The surface covered by this binder is built from helices and loops, with exposed tryptophans and acidic side chains spread across it. It belongs to an unannotated protein from an unclassified Lentimonas, and the sequence used may be a single domain of that protein.

Target: MNLPQDWICYQKTNDDKYWDAVDHVMDLTSSNPEALWNFIKETLNSPDCDDTVISNLAAGPLEDLMNRKGKQFIDRVVVEARQSVKFNNLLGGVWESGIDPEVWQKIESIRKKVW

Starting design, an 89-residue minibinder: SMEEMVANLREKLLAFGQAQAEQNPDHDLPLILGGALYRLVTPIKRLGKEKGEVTDDDKKAIMDDVIAKMPPELAAPMREIFEEVLAQQ

Computed backbone of the complex, before any changes:
Amino acid sequence: MNLPQDWICYQKTNDDKYWDAVDHVMDLTSSNPEALWNFIKETLNSPDCDDTVISNLAAGPLEDLMNRKGKQFIDRVVVEARQSVKFNNLLGGVWESGIDPEVWQKIESIRKKVW
Amino acid sequence: SMEEMVANLREKLLAFGQAQAEQNPDHDLPLILGGALYRLVTPIKRLGKEKGEVTDDDKKAIMDDVIAKMPPELAAPMREIFEEVLAQQ
Repeated sequence: MNLPQDWICYQKTNDDKYWDAVDHVMDLTSSNPEALWNFIKETLNSPDCDDTVISNLAAGPLEDLMNRKGKQFIDRVVVEARQSVKFNNLLGGVWESGIDPEVWQKIESIRKKVW
Repeated sequence: SMEEMVANLREKLLAFGQAQAEQNPDHDLPLILGGALYRLVTPIKRLGKEKGEVTDDDKKAIMDDVIAKMPPELAAPMREIFEEVLAQQ
């Protein structure tokens, strides 16, 4: 099973045969946030990543990670946003939601564009 | 049906995005629309897979959660869109 590939296929097709990937990714925030972080990076850099995938990646997995584990990952987020134009743009789709205020301040400070 | 709800949401979000583009042309309309759609539809679908039937109260609870997390300037127009679409179910 290729989690980024199946997740991308679901976002593009809405085909329920790929739904287990979506369900699994939603569980990773609590069960394995390190795997979720790697999933986000791998998915963003996939050759199959388009605007639909980018939009949903920000709205779901990245926003969930920052809501639940923001303090743990914020330093890596800042580093990645400085090194990758695509990742910096991805942050434009993240809502403040319940993100820790100190984490949110850093996100706001580093991202170049709000969508 | 879920397919009908998604189509109706996409249509109304597109109209909202066109109006928003006139007010603020720097917005990335396709990304905004996709994100709004994902935040509402995905939790509803997950709930349907878990319990088989998604009630109007379930949908309203999910909608309220999404609205509570939105940037304040989007909350009122998005609530109107979500409520209109859900009422047409």

The binder's second helix lies along this surface. At its beginning, L31 and I32 rest against target W115. In the middle, Y38 and R39 meet the target around A59, and farther along K45, R46 and K49 surround target W19. The binder's third helix and the following loop cover target W95.

All structures and binding effects here are computed estimates, which only experiments could confirm. Each trial makes several swaps in the reference, meaning the best design so far, and is judged against it.

## Trial 1: Three basic residues

Together, R39→P, K45→N and K49→V give a large predicted loss. All three lie in the binder's second helix. R39 forms a salt bridge with target E63, hydrogen-bonds to the G93 backbone and lies against A59 and W95; proline keeps only A59. The lysine replacements still touch target W19 but lose the salt bridges to D16, and position 45 loses its hydrogen bond to target Y10. Lost charge pairing and a helix strained by proline are both plausible causes.

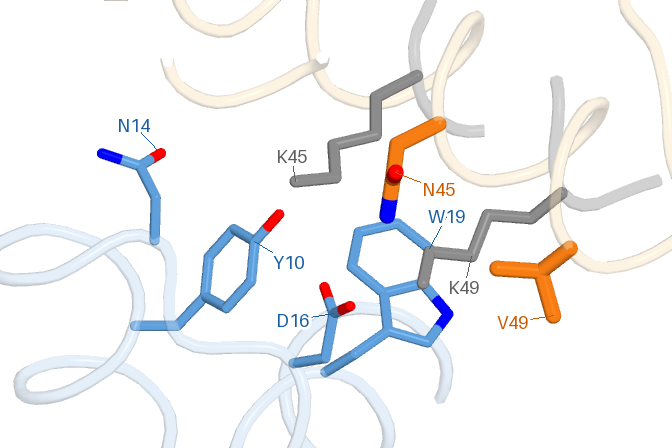
K45→N and K49→V, with old side chains gray, new ones orange, and target Y10, N14, D16 and W19 blue. Dashes in these pictures mark polar contacts in a single prediction; the description keeps to bonds found in a majority of the models.

## Trial 2: Positions 39 and 71

R39→H with P71→G also brings a large predicted loss. Histidine stays against target A59 and W95 and hydrogen-bonds to the A59 backbone, but the links to E63 and G93 disappear, as might be expected of a shorter, mostly neutral side chain. In the binder's loop, glycine gives up proline's contact with target W95. Either swap could contribute.

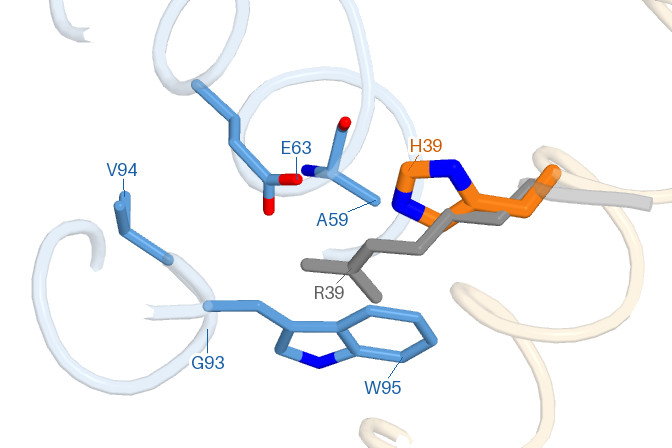
R39→H beside target A59, E63, G93 and W95.

## Trial 3: Proline in, proline out

The pair Y38→P and P71→A produces a large predicted loss. The tyrosine covers target N56, A59 and G60, whereas proline reaches only N56 and may distort the helix. Alanine at 71 has no lasting hold on target W95, and binder K69 loses target S97.

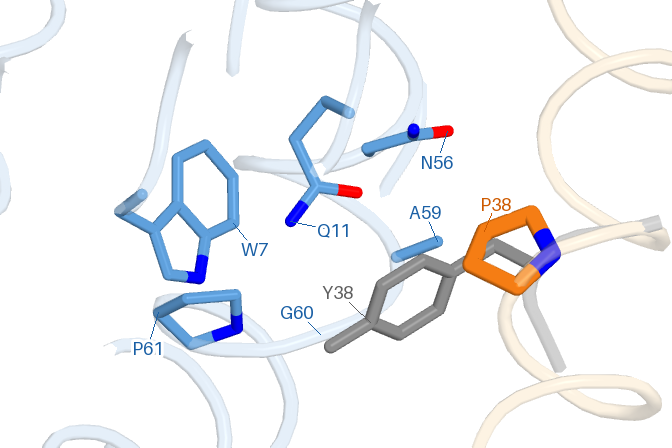
Y38→P near target N56, A59 and G60.

## Trial 4: Positions 20, 34 and 36

Q20→E, G34→T and A36→L yield a predicted gain. In the second helix, glycine 34 only grazes the target, while threonine settles against its T52 and S55. Leucine 36 reaches target W95, where alanine has no stable contact. Position 20, in the first helix, stays out of the interface. Filling space beside existing contacts is a likely explanation, although no swap is tested alone. All three pass into the new reference.

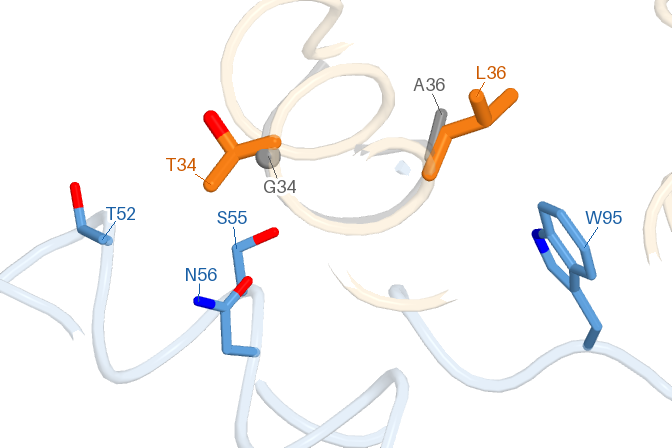
G34→T and A36→L with target T52, S55, N56 and W95.

## Trial 5: Two loops and a glycine

A predicted loss follows H27→F, G35→S and P71→Y. Binder loop residue 27 only brushes target W115 before and after, and serine 35 keeps glycine's backbone hydrogen bond to target S55. The clearest change is at 71, where tyrosine merely skims target W95 and V114. Proline's compact ring may fit the tryptophan better, though crowding by the serine cannot be excluded.

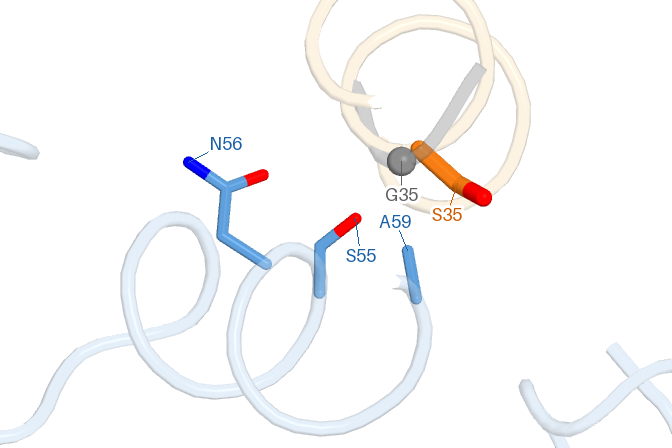
G35→S next to target S55, N56 and A59.

## Trial 6: Rings for charges

Combining R39→H, K45→F and K69→Y leads to a large predicted loss. Histidine holds only target A59, letting go of E63, G93 and W95. Phenylalanine lies against target D16 and W19 but can form neither lysine's salt bridge nor its hydrogen bond to Y10. In the third helix, tyrosine 69 picks up target W95 as binder V66 loses it. Aromatic contact seems a poor substitute for the missing polar bonds.

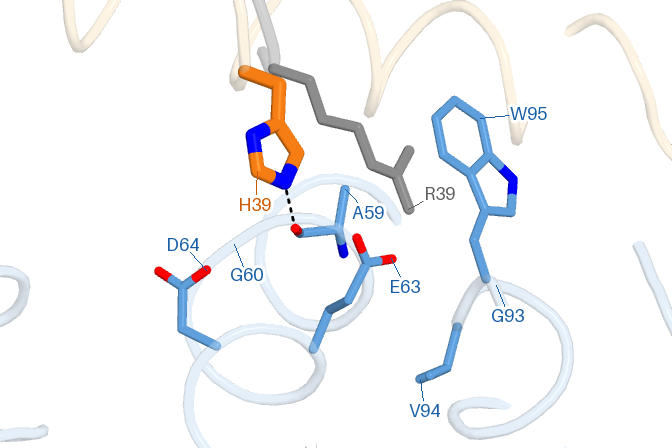
R39→H among target A59, E63, G93 and W95.

## Trial 7: Positions 36, 38 and 70

For L36→A, Y38→K and M70→F, the result is a large predicted loss. Alanine 36 no longer reaches target W95, although phenylalanine 70 preserves methionine's contact with it. Lysine 38 hydrogen-bonds to target Q11 and still touches N56, but leaves A59 and G60 uncovered. As in trial 3, this suggests that a broad ring suits the patch formed by these small residues.

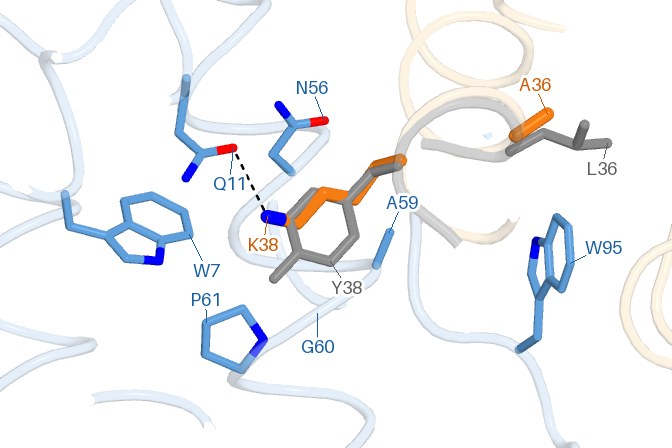
Y38→K and L36→A with target Q11, N56, A59, G60 and W95.

## Trial 8: Shifting the arginine

I32→V, Y38→R and R39→F cause a large predicted loss. In the reference, I32 rests on target W115, Y38 covers target G60 and its neighbours, and R39 pairs with target E63. The variant cannot be placed reliably on the target, so its contacts are unknown. Ring and charge may not be interchangeable between 38 and 39, but the shorter side chain at 32 could also matter.

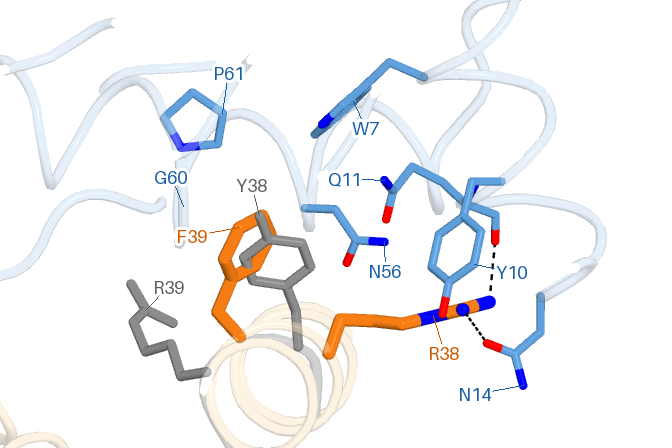
Y38→R and R39→F with target W7, Q11, N56 and G60.

## Trial 9: Along the second helix

With Y38→G, R39→F and K45→Q, the predicted loss is again large. The swaps remove the ring over target G60 and the positive charges facing target E63 and D16, and glycine may also loosen the helix. The modelled arrangement of the two proteins is too uncertain to say what the new residues touch.

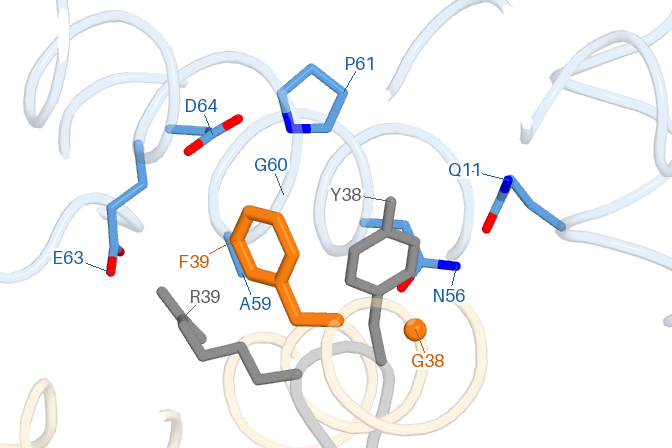
R39→F and Y38→G with target N56, A59, G60 and E63.

## Trial 10: The terminus and a loop

S1→N and H27→K deliver a predicted gain. The binder's first residue has no lasting target contact in either form, and lysine 27, like histidine, only brushes target W115. The contacts do not explain the result, although added positive charge might suit this acidic target. Both swaps are carried into the new reference.

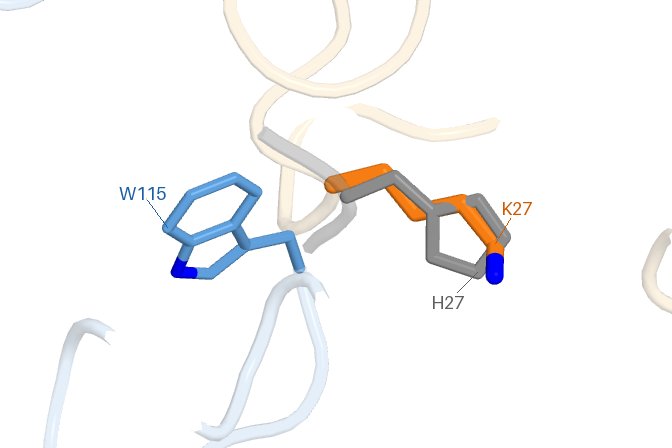
H27→K near target W115.

## Trial 11: Positions 11 and 36

Pairing E11→Q with L36→A gives a predicted loss. Binder position 11, in the first helix, is outside the interface. In the current reference L36 no longer makes a stable target contact, and alanine only grazes target W95. No lost contact accounts for the outcome; leucine may instead help support the binder's own fold.

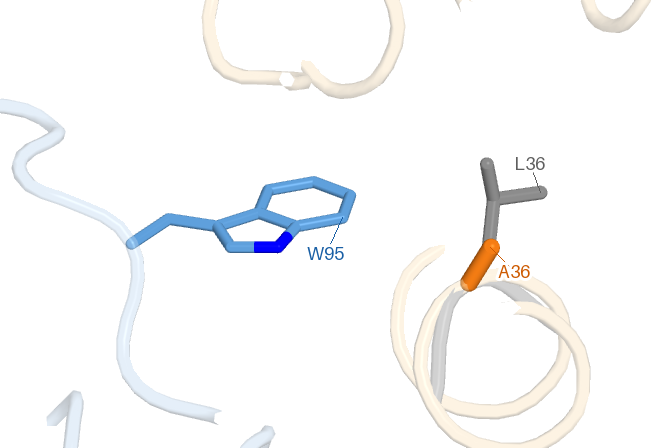
L36→A beside target W95.

## Trial 12: Positions 16, 22 and 41

F16→H, E22→R and V41→M result in a predicted loss. None of these positions, in the first and second helices, engages the target before or after. Elsewhere, binder K45 loses its hydrogen bond to target Y10, while binder D28 gains a salt bridge to target K113. The effect may be indirect, through altered packing within the binder.

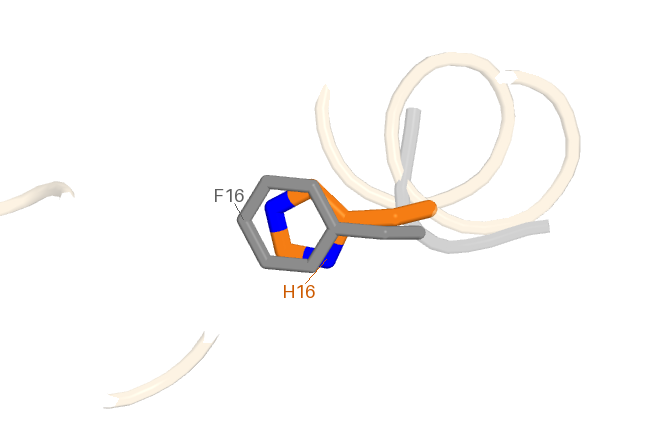
F16→H, with no target residue close enough to draw.

## Trial 13: Positions 19 and 36

A19→E and L36→A register a predicted loss. Position 19 stays clear of the target, and alanine 36 just skims target W95. Binder D28 again pairs with target K113, but binder L31 no longer nestles against target S55. An extra negative charge could be unwelcome near an acidic partner, though its effect cannot be separated from removing the leucine.

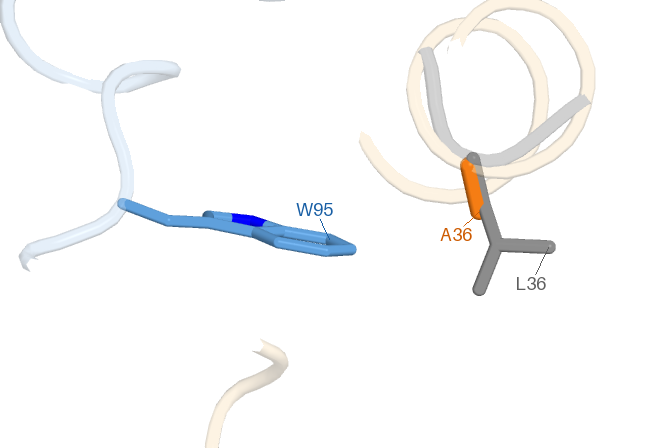
L36→A and target W95.

## Trial 14: Positions 16 and 24

The swaps F16→H and N24→A bring a predicted loss. Neither the helix site nor the loop site holds the target in either form. The indirect changes match trial 13: binder D28 gains target K113, and binder L31 loses its packing against target S55. Replacing phenylalanine with a more polar ring may unsettle the structure behind the interface.

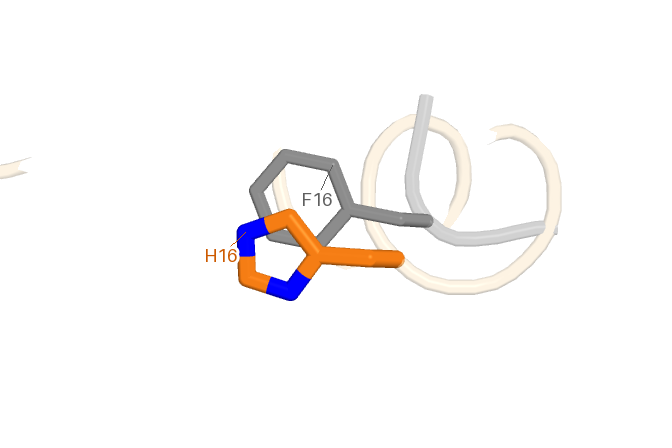
F16→H, shown without target residues because none is near.

## Trial 15: Positions 16, 19 and 36

Taken together, F16→H, A19→E and L36→A amount to a predicted loss. The first two sites remain off the interface, and alanine 36 makes only glancing contact with target W95, so the contacts offer no clear cause. The bridge from binder D28 to target K113 appears once more, evidently without being enough to improve the design.

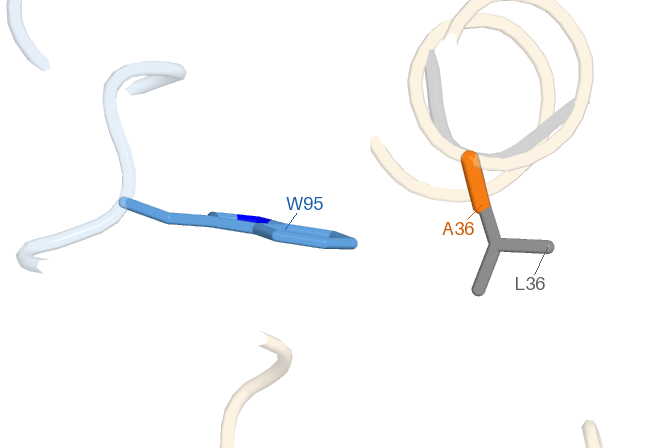
L36→A in the vicinity of target W95.

## Trial 16: Positions 31 and 71

A predicted loss comes with L31→M and P71→S. Methionine keeps leucine's contacts with target D51, S55 and W115 and adds I54. Serine, however, loses proline's contact with target W95. That loss, or the greater flexibility of both new residues, may outweigh the added reach.

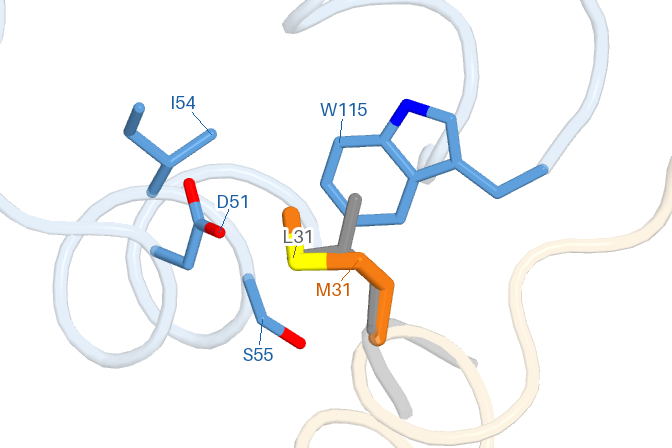
L31→M among target D51, I54, S55 and W115.

## Trial 17: Positions 11, 19 and 36

E11→Q, A19→E and L36→A produce a predicted loss. None of these binder positions has a stable target contact before or after, leaving the result unexplained at the interface. Every trial containing L36→A fares worse, which hints at a role for leucine, but other swaps always accompany it.

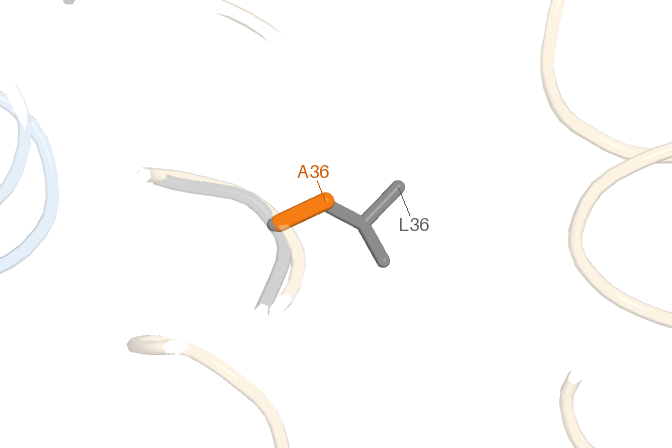
L36→A, with no target residue near enough to show.

## Trial 18: Three nonpolar replacements

Y38→F, R39→V and K69→L lead to a predicted loss. Phenylalanine retains target Q11 and N56 and adds W7, but leaves A59 and G60. Valine touches only target A59, giving up E63, G93 and W95. Leucine 69 gains a backbone hydrogen bond to target S97, while both it and binder V66 lose target W95. The loss is milder than in other trials at 38 or 39, perhaps in part because a ring remains at 38, though that alone does not rescue trials 1, 2 and 6.

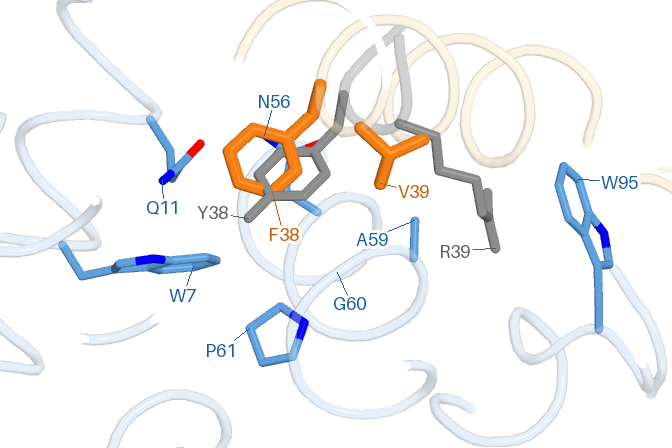
Y38→F and R39→V with target W7, Q11, N56, A59 and W95.

## The resulting design and the target's preferences

The best design is the reference from trial 10. It carries S1→N, Q20→E, H27→K, G34→T and A36→L, which together give a large predicted gain over the start.

Final design: NMEEMVANLREKLLAFGQAEAEQNPDKDLPLILTGLLYRLVTPIKRLGKEKGEVTDDDKKAIMDDVIAKMPPELAAPMREIFEEVLAQQ

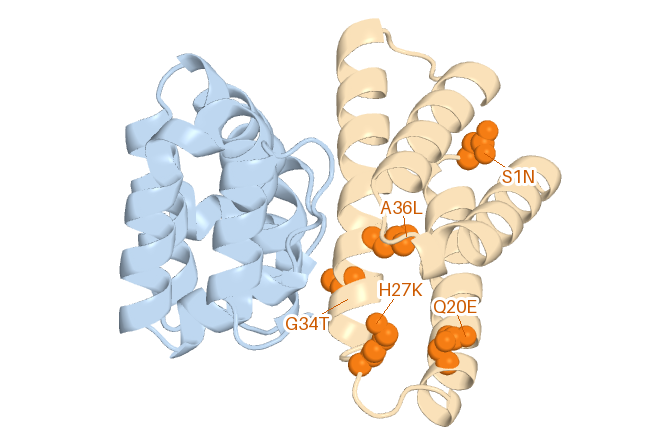
The final complex, with the target pale blue, the binder pale orange and side chains that differ from the start as orange spheres.

The predictions favor a binder whose second helix pairs with the target's acids while covering its tryptophans. Long basic side chains can do both: R39 spans target E63 and W95, while K45 and K49 pair with target D16 and lie on W19. Binder R46, never varied, does likewise with target D23, D27 and W19. Tyrosine is favored at 38, over target N56, A59 and G60.

Around this centre, the favored binder keeps hydrophobic L31 and I32 on target W115, small G35 and T34 beside target S55, and V66, K69, M70 and P71 around target W95. Binder T34, L36 and K27 belong to the favored combination, although their separate contributions are unknown.

The predictions weigh against proline in the second helix, removal of its positive charges or its ring at 38, and replacement of P71. They also suggest caution with binder residues such as F16 that never touch the target. Because the swaps come in groups, these are trends, and a new contact at the edge of the interface does not by itself signal a predicted gain.